# Reading an antibody interface on NADH dehydrogenase subunit NDUFA2

Our target is NADH dehydrogenase [ubiquinone] 1 alpha subcomplex subunit 2: MAAAVVRGLGSALAKNLREIRIHVCQTSAASKGTRDFVEQHYVDLKRANADFPILVRECSGVEARLWARYDLGKERSVSLDNMSVDQVAQSLHTLVQAKP

Our starting binder is an antibody Fv: VH: DVQLQESGPSLVKPSQTLSLTCSVTGDSISSSTWSWIRKFPGNRLEYMGYVNDNGYSGYNPSLKSRISITRDTSKNQYYLDLNSVTTEDTATYYCANWFLNYWGQGTLVTVSA VL: DIVLTQSPATLSVTPGNSVSLSCRASQSDVTSAHWYQQKSHESPRLLIKFTDQLESGIPSRFSGSGSGTDFTLSINSVETEDFGMYFCQQFENNFITFGGGTKLEIK

Here is the predicted structure of the unmutated complex.
């Protein structure tokens, strides 16, 4: 399911976005779905979007959070705490489609 | 293929707890997020909540603290408990996956004295 | 709270004609809509995901589009099997809501 969402994004990240940042705790239960998403899907997403910045920041105790930066310095974020891999994938697709 | 089947009572008295089971075959519930949805008379759909593969649950705020969604991975089942029901809880109850592309057949639950 | 308003509530159509069903979101942070068909005595069936992506196995006469908070399901050349209820749905902030539905019925 999450793989199909990631494949559906294809090479289109730069179309609507300037940058994605993923904040994640290395060890917490709350970040497990986000760690698993990165482990399972980061490489395919980056390969499809080779010149697009996808930043993964691991910090002890940090809230898992997905940030998207759009044109004109506008940003949105969503908490990923306690989400499954499927829910993280859905949140990414929603932010990619956003037009703040 | 993934199949979902709801089971439980078709009639519940007001003030009691409505308890339903969703049995999943063709996939393990431990690897996905699973939902309950209901359809009222008059064809309105309401998303009730989920339980995910990390064991966390999320609920529709309109159901406040009346709802509990839990799972038993050893039985490949997940459950809905809705407390303190009224006749307004009469609906067809569906289980479904997170992306809402696999649904159970639905089970009608009538709340009546 | 996010409200999805579907219009019209009922749409009567002669088979062979084309129709469009509307779904409007109450908040600008709703960026995509998903569309379901439900026929009598059946479970809902996903038609369109992420506004314009056709679900596998769904006929190509179904299509979706969106502009701002307005989302549209189009059915080109309605067939008799298409009559039933249609719902839009959204996934904002891990919160799922459905529209009130449009009934598509034979004229």
């Amino acid at each position: 399911m999450a793989a199909a969402v990631v494949r559906g994004l294809g090479s289109a990240l730069a179309k609507n976005l300037r940058e994605i940042r993923i904040h994640v705790c290395q060890t917490s239960a709350a970040s497990k779905g986000t760690r698993d998403f990165v482990e399972q899907h980061y490489v395919d997403l980056k390969r499809a979007n080779a010149d697009f910045p996808i930043l993964v920041r691991e910090c002890s105790g940090v809230e898992a959070r997905l940030w998207a930066r759009y044109d004109l310095g506008k940003e949105r974020s969503v908490s990923l705490d306690n989400m499954s891999v499927d829910q993280v994938a859905q949140s990414l697709h929603t932010l990619v489609q956003a037009k703040p | 293929d993934v199949q979902l089947q709801e089971s439980g009572p078709s009639l519940v008295k007001p003030s009691q707890t409505l308890s339903l089971t969703c049995s999943v075959t063709g996939d393990s519930i431990s690897s996905s997020t699973w939902s309950w949805i209901r359809k009222f008379p008059g064809n309105r759909l309401e998303y009730m909540g989920y339980v995910n593969d990390n064991g966390y649950s999320g609920y529709n705020p309109s159901l406040k603290s009346r709802i509990s969604i839990t799972r038993d991975t050893s039985k490949n089942q997940y459950y809905l408990d809705l407390n303190s029901v009224t006749t307004e809880d009469t609906a067809t109850y569906y289980c479904a996956n997170w992306f809402l592309n696999y649904w159970g057949q639905g089970t009608l639950v009538t709340v009546s004295a | 709270d996010i409200v999805l308003t579907q219009s019209p509530a009922t749409l009567s159509v002669t088979p062979g004609n084309s129709v469009s069903l509307s779904c409007r979101a109450s908040q600008s942070d709703v960026t995509s809509a998903h569309w379901y068909q439900q026929k009598s005595h059946e479970s809902p069936r996903l038609l369109i995901k992420f506004t314009d992506q056709l679900e596998s196995g769904i006929p190509s006469r179904f299509s979706g589009s969106g502009s701002g908070t307005d989302f549209t399901l189009s059915i080109n050349s309605v067939e008799t099997e298409d009559f039933g209820m249609y719902f839009c749905q959204q996934f904002e902030n891990n919160f799922i809501t459905f529209g009130g539905g449009t009934k598509l019925e034979i004229k």

The site is largely helical, and we number residues sequentially along each chain. The heavy chain meets the target's Asn82 to Gln87, along with Met1 and Val5, while the light chain lies mainly along Gln87 to Ala98. All the structures and binding effects we discuss are computed, and none is a laboratory measurement.

Each step modifies the parent sequence, meaning the best design so far.

## 1. Heavy-chain Tyr50, light-chain Ser28 and Phe50

Following heavy-chain Tyr50→Asn with light-chain Ser28→Arg and Phe50→Leu, the complex shows impaired predicted binding. In CDR-H2, Tyr50 rests against target Gln87, which asparagine only grazes. In CDR-L2, Phe50 covers target Val5, Gln90 and His93, whereas leucine keeps only His93. Position 28 makes no lasting contact either way. Lost aromatic surface is a plausible cause, though we cannot apportion the blame. The parent sequence stays.

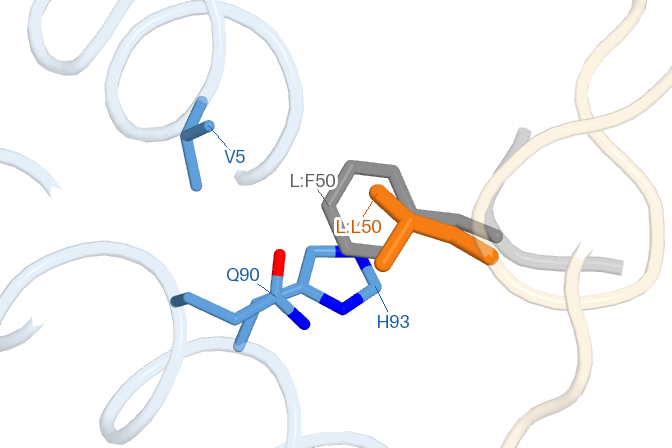
Light-chain Phe50→Leu near target Val5, Gln90 and His93, with the old side chain gray, the new one orange and target residues blue. Each close-up shows one of several predicted models, with close polar atoms joined by dashes; the description keeps to bonds found in a majority of the models.

## 2. Heavy-chain Phe99

In the event of heavy-chain Phe99→Gly, affinity for the target will probably fall sharply. This CDR-H3 ring lies against target Met1, Val5 and Asp86, and glycine holds none of them. We have likely stripped the cover from a partly hydrophobic patch, and perhaps loosened the loop too. Phenylalanine stays.

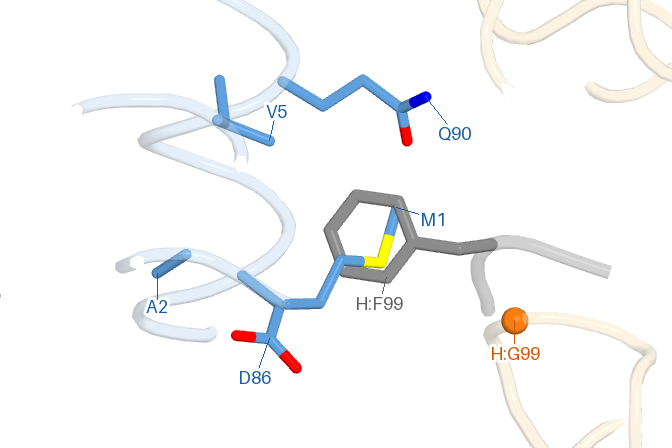
Heavy-chain Phe99→Gly with target Met1, Ala2, Val5, Asp86 and Gln90.

## 3. Heavy-chain Tyr56, light-chain Asp29 and Thr31

With heavy-chain Tyr56→Glu and light-chain Asp29→Thr and Thr31→Asp, the binder is predicted to hold the target far less firmly. In the parent sequence, Tyr56 of CDR-H2 both packs against and hydrogen-bonds to target Asn82. In CDR-L1, Asp29 brushes target Arg76, while Thr31 bonds to the backbone of Thr94 and touches Gln97 and Ala98. The variant has no reliable placement, so we cannot read its contacts or single out a culprit. We drop all three substitutions.

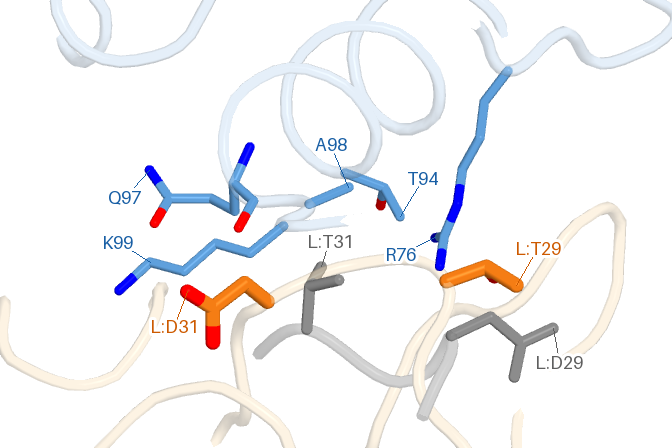
Light-chain Thr31→Asp and Asp29→Thr, overlaid on the parent pose, near target Arg76, Thr94, Gln97, Ala98 and Lys99.

## 4. Light-chain Thr31

Following light-chain Thr31→Ser, predicted binding is essentially unchanged. Serine preserves the hydroxyl and the hydrogen bond to the backbone of target Thr94. It still touches Ala98 and trades packing on Gln97 for Thr94. Threonine's methyl group seems to matter little, and the parent sequence stands.

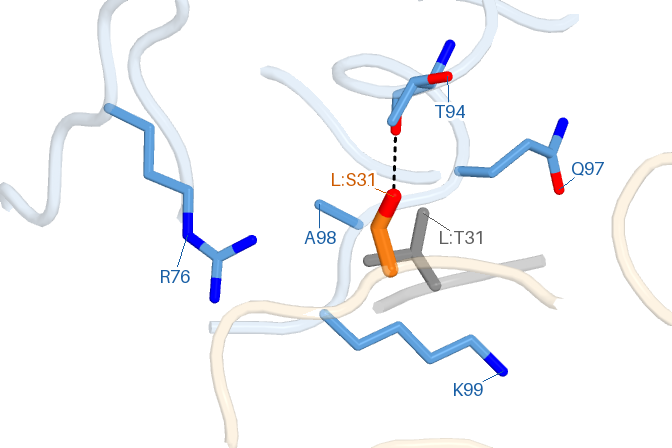
Light-chain Thr31→Ser with target Arg76, Thr94, Gln97, Ala98 and Lys99.

## 5. Heavy-chain Asn52

In the event of heavy-chain Asn52→Asp, we expect affinity to drop steeply. This CDR-H2 asparagine hydrogen-bonds to target Gln87 and the backbone of Asn82, and sits against Ser84. The aspartate variant cannot be placed with confidence. Aspartate has nearly the same shape, but it is charged and its side chain cannot donate a hydrogen bond, which may be what this spot requires. We keep asparagine.

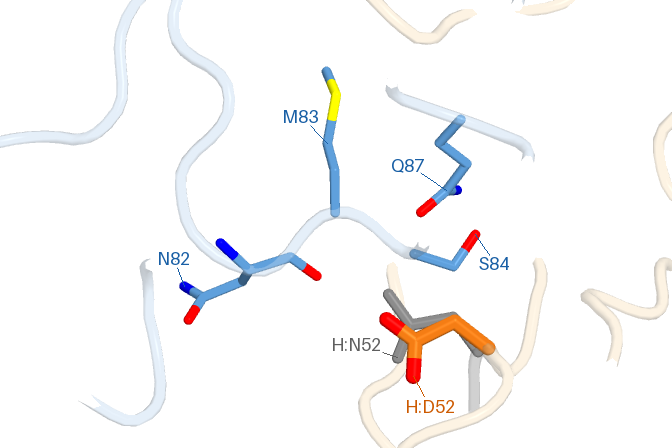
Heavy-chain Asn52→Asp, overlaid on the parent pose, with target Asn82, Met83, Ser84 and Gln87.

## 6. Light-chain Phe91

With light-chain Phe91→Tyr, the binder is modelled as holding the target more firmly. Both rings pack against target Gln90 from CDR-L3, so the contacts do not explain the gain. A hydroxyl may simply suit these polar surroundings. Tyr91 enters the parent sequence.

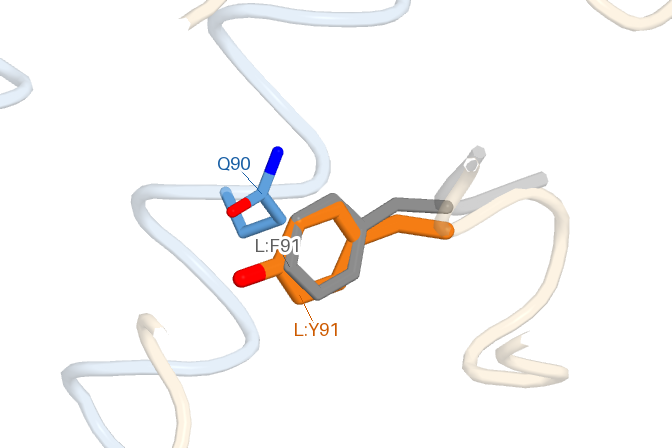
Light-chain Phe91→Tyr beside target Gln90.

## 7. Light-chain Ile96

Following light-chain Ile96→Tyr, the complex shows improved predicted binding. Isoleucine at this CDR-L3 position has no stable contact, but tyrosine reaches target Gln90, packing against it and forming a hydrogen bond.

Now look at the neighbours. Heavy-chain Trp98 gains a hydrogen bond to Gln90, heavy-chain Phe99 packs against it, and light-chain Tyr91 bonds to target Ser91, although heavy-chain Thr33 loses touch with Gln87. A long side chain with a polar tip seems to help both chains close around Gln90. We carry Tyr96 forward.

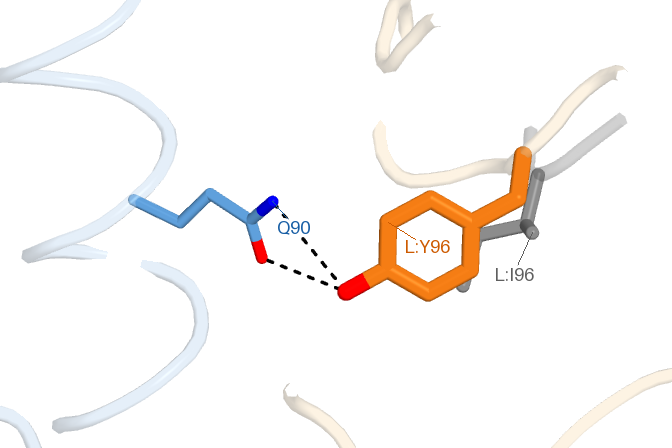
Light-chain Ile96→Tyr beside target Gln90.

## 8. Light-chain Val30

In the event of light-chain Val30→Arg, affinity will probably decrease. Neither residue makes a persistent target contact from this CDR-L1 position, so the effect looks indirect. Light-chain Asp29 gains a salt bridge to target Arg76, but the light chain loses hydrogen bonds from Phe50 to Gln97 and from Gln53 to His93, along with Tyr91's packing on Thr94. Those losses may outweigh the new bridge. Valine remains.

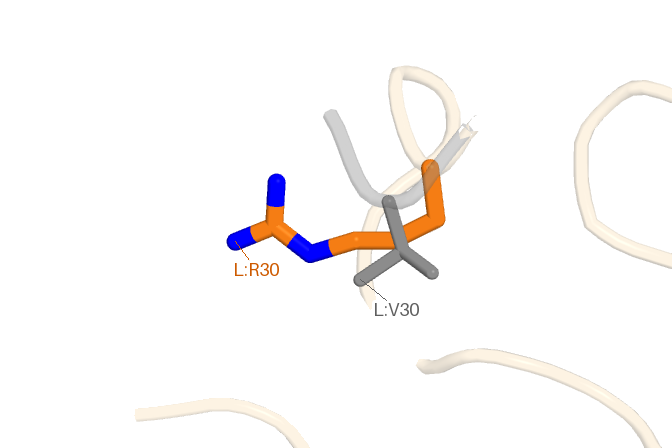
Light-chain Val30→Arg, with no target residue near enough to draw.

## 9. Light-chain Ser32

With light-chain Ser32→Val, the binder is predicted to hold the target about as firmly. This CDR-L1 serine skims target Thr94 and Gln97, and valine settles against Gln97. Heavy-chain Thr33 and Phe99 pick up packing on Gln87 and Ala2, respectively. Meanwhile, hydrogen bonds to Gln90 from heavy-chain Trp98 and light-chain Tyr96 disappear, as does light-chain Thr31's bond to Thr94. Packing apparently offsets the lost bonds, and we stay with serine.

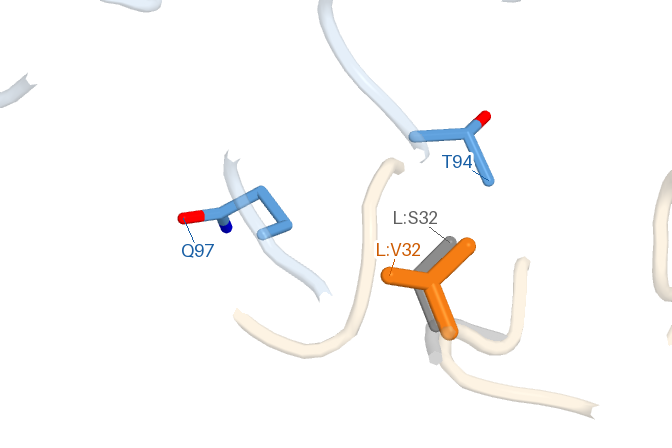
Light-chain Ser32→Val with target Thr94 and Gln97.

## 10. Heavy-chain Asn52

Following heavy-chain Asn52→Leu, predicted binding is severely impaired. The variant has no trustworthy pose. Leucine is similar in size, but cannot reproduce asparagine's hydrogen bonds to target Gln87 and the Asn82 backbone. Together with aspartate, it suggests that neither shape nor neutrality is enough, and that the amide itself matters. Asn52 stays.

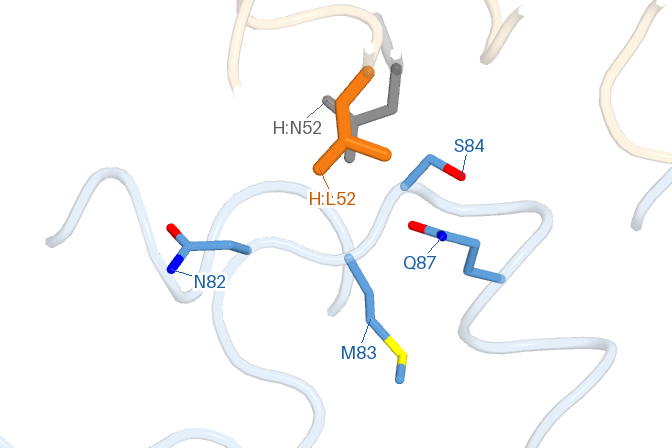
Heavy-chain Asn52→Leu with target Asn82, Met83, Ser84 and Gln87.

## 11. Light-chain Tyr96

In the event of light-chain Tyr96→Thr, affinity is expected to decrease. Tyrosine's packing and hydrogen bond with target Gln90 vanish, and light-chain Tyr91 lets go of target Ser91 and Thr94. Threonine has a hydroxyl too, but like isoleucine it is presumably too short to reach. We retain tyrosine.

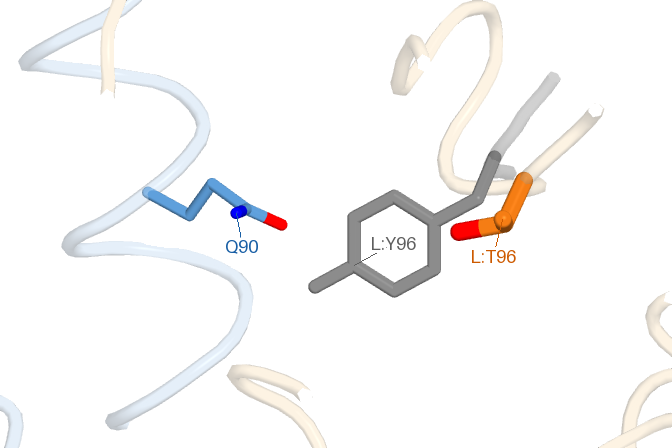
Light-chain Tyr96→Thr beside target Gln90.

## 12. Light-chain Thr31, His34 and Gln53

With light-chain Thr31→Ile, His34→Tyr and Gln53→Glu, the binder is predicted to hold the target more firmly. In CDR-L1, Ile31 gives up threonine's hydrogen bond to target Thr94 and its packing on Ala98. Tyr34, though, hydrogen-bonds to Gln90, which histidine only brushes. In CDR-L2, Glu53 keeps glutamine's bond to target His93.

Nearby, light-chain Asp29 gains a salt bridge to Arg76 and packs against Pro100, and Val30 meets Arg76, while Tyr91 loses Thr94. The extra bond to Gln90 is an attractive explanation, but no substitution is tested alone. All three join the parent sequence.

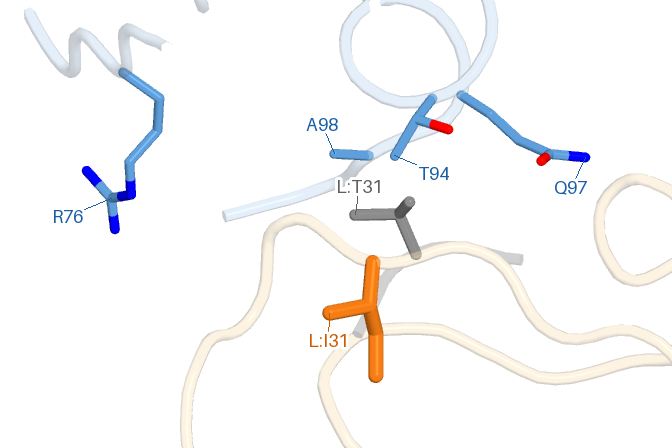
Light-chain Thr31→Ile with target Arg76, Thr94, Gln97 and Ala98.

## 13. Light-chain Ile31, Tyr34 and Tyr96

Following light-chain Ile31→Thr, Tyr34→His and Tyr96→Ile, the complex shows weaker predicted binding. Thr31 regains target Ala98, but the hydrogen bonds from positions 34 and 96 to Gln90 are gone. Heavy-chain Trp98 and Phe99 also lose interactions with Gln90, and the salt bridge to Arg76 breaks. New heavy-chain contacts with Asp86 and Gln87 apparently fail to compensate. This fits an important role for Gln90, without separating the three substitutions. We keep the parent sequence.

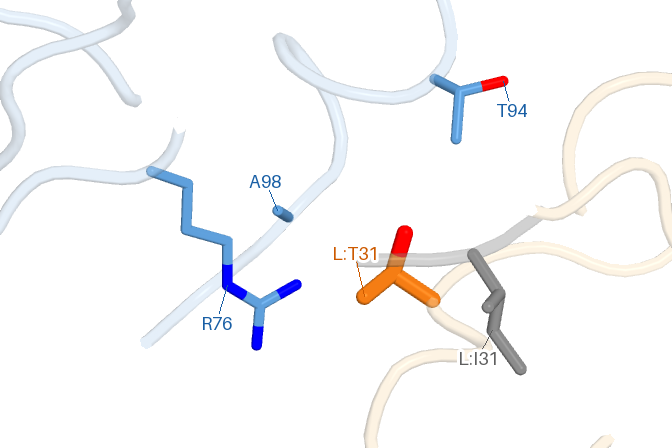
Light-chain Ile31→Thr with target Arg76, Thr94 and Ala98.

## 14. Heavy-chain Trp98

In the event of heavy-chain Trp98→Tyr, affinity will probably decline. From CDR-H3, tyrosine still packs against target Gln87 and Gln90 and adds Asp86, but lacks tryptophan's hydrogen bond to Gln90. Other heavy-chain residues gain contacts, while light-chain Asp29 loses Pro100 and Ser32 loses Thr94. We infer that the indole offers a geometry that tyrosine cannot match, and Trp98 stays.

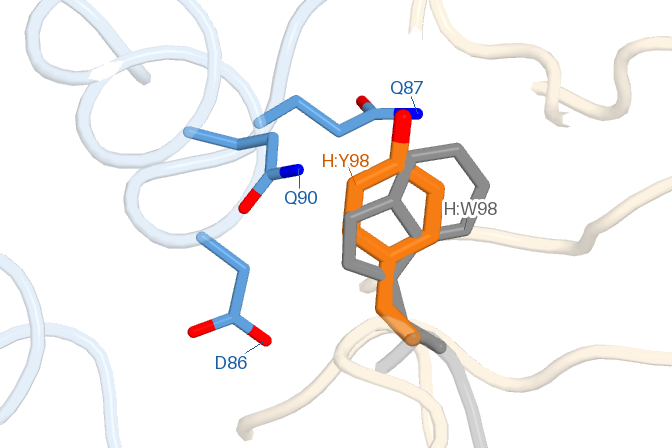
Heavy-chain Trp98→Tyr with target Asp86, Gln87 and Gln90.

## 15. Heavy-chain Asn54, light-chain Ser32 and Tyr96

With heavy-chain Asn54→His and light-chain Ser32→Pro and Tyr96→Phe, the binder's modelled hold on the target is much weaker. Each substitution removes a hydrogen bond. His54, in CDR-H2, leans on target Lys32 instead of bonding to the Met83 backbone. Pro32 packs against Thr94 and Gln97 without serine's bond to Thr94. Phe96, lacking a hydroxyl, hardly reaches Gln90.

Heavy-chain Tyr56 also loses its bond to Asn82, and light-chain Val30 leaves Arg76 and Leu95. The losses probably add up, though their shares are unknown. None of these substitutions is kept.

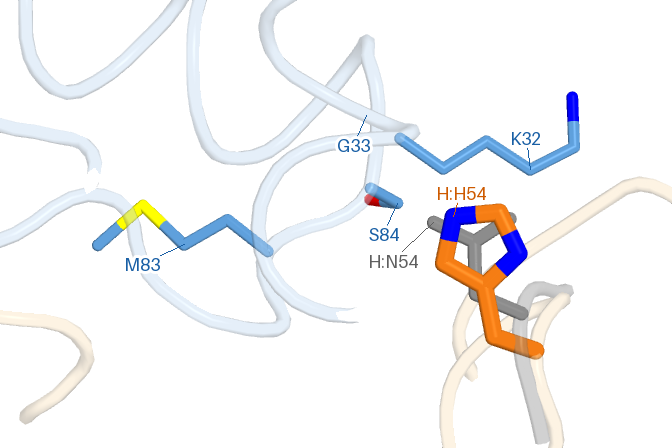
Heavy-chain Asn54→His with target Lys32, Gly33, Met83 and Ser84.

## 16. Heavy-chain Ser32

Following heavy-chain Ser32→Tyr, predicted binding stays much the same. Serine at this CDR-H1 position has no regular target contact, and tyrosine merely grazes Asp86. There seems to be room for a ring but little for it to grip. The parent sequence is unchanged.

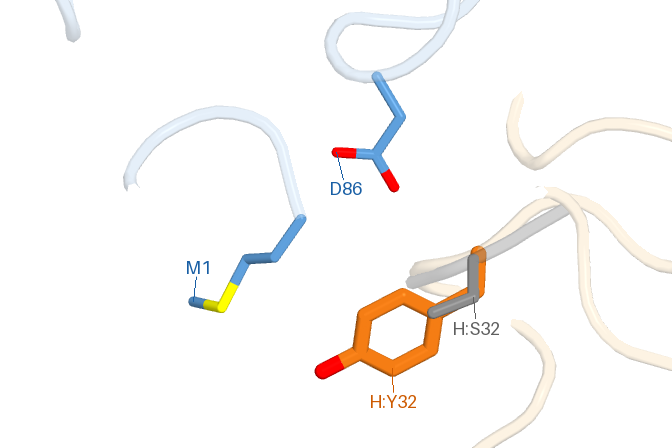
Heavy-chain Ser32→Tyr near target Met1 and Asp86.

## 17. Heavy-chain Phe99

In the event of heavy-chain Phe99→Thr, we expect affinity to decrease. Phenylalanine spans target Met1, Val5, Asp86 and Gln90, whereas threonine just skims Val5. Heavy-chain Thr33 gains contacts with Asp86 and Gln87, but CDR-L1 loses contacts with Thr94, Leu95 and Pro100. As with glycine, a small residue seems unable to cover this patch. Phe99 stays.

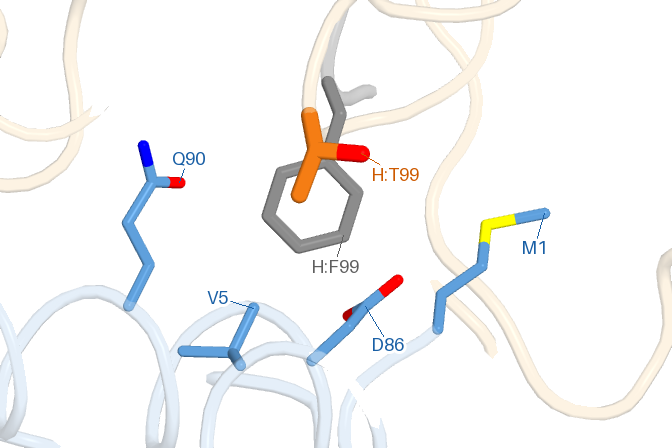
Heavy-chain Phe99→Thr with target Met1, Val5, Asp86 and Gln90.

## What this target asks of a binder

The best design comes from step 12, and its predicted binding is far better than that of our starting antibody: VH: DVQLQESGPSLVKPSQTLSLTCSVTGDSISSSTWSWIRKFPGNRLEYMGYVNDNGYSGYNPSLKSRISITRDTSKNQYYLDLNSVTTEDTATYYCANWFLNYWGQGTLVTVSA VL: DIVLTQSPATLSVTPGNSVSLSCRASQSDVISAYWYQQKSHESPRLLIKFTDELESGIPSRFSGSGSGTDFTLSINSVETEDFGMYFCQQYENNFYTFGGGTKLEIK

Its interface is modelled with confidence. It carries light-chain Thr31→Ile, His34→Tyr, Gln53→Glu, Phe91→Tyr and Ile96→Tyr, with the heavy chain unchanged.

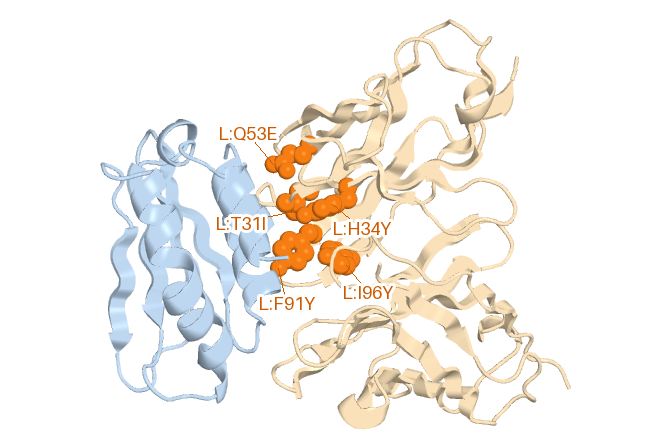
The final complex, with the target pale blue, the binder pale orange and side chains that differ from the start as orange spheres.

So what do the predictions favor? First, surround target Gln90 with aromatic side chains that can hydrogen-bond. Light-chain Tyr96 and heavy-chain Trp98 bond to it, and light-chain Tyr91 packs against it while bonding to Ser91. Each outperforms the alternatives tried singly. Light-chain Tyr34 also bonds to Gln90, although its benefit is never isolated.

Second, they favor a neutral amide at heavy-chain 52, facing target Asn82 and Gln87, and a large hydrophobic ring at heavy-chain 99, over Met1 and Val5. Heavy-chain Asn54 and Tyr56 and light-chain Phe50 look worth preserving, on the weaker evidence of combined substitutions. At the edge, light-chain Asp29 and Glu53 provide acidic partners for target Arg76 and His93, while light-chain 31 and 32 and heavy-chain 32 tolerate some variation.

Finally, the predictions argue against aspartate or leucine at heavy-chain 52, small residues at heavy-chain 99, short side chains at light-chain 96 and arginine at light-chain 30. They favor side chains that reach this largely polar surface with a well-placed hydrogen-bonding group while leaving the neighbouring contacts intact.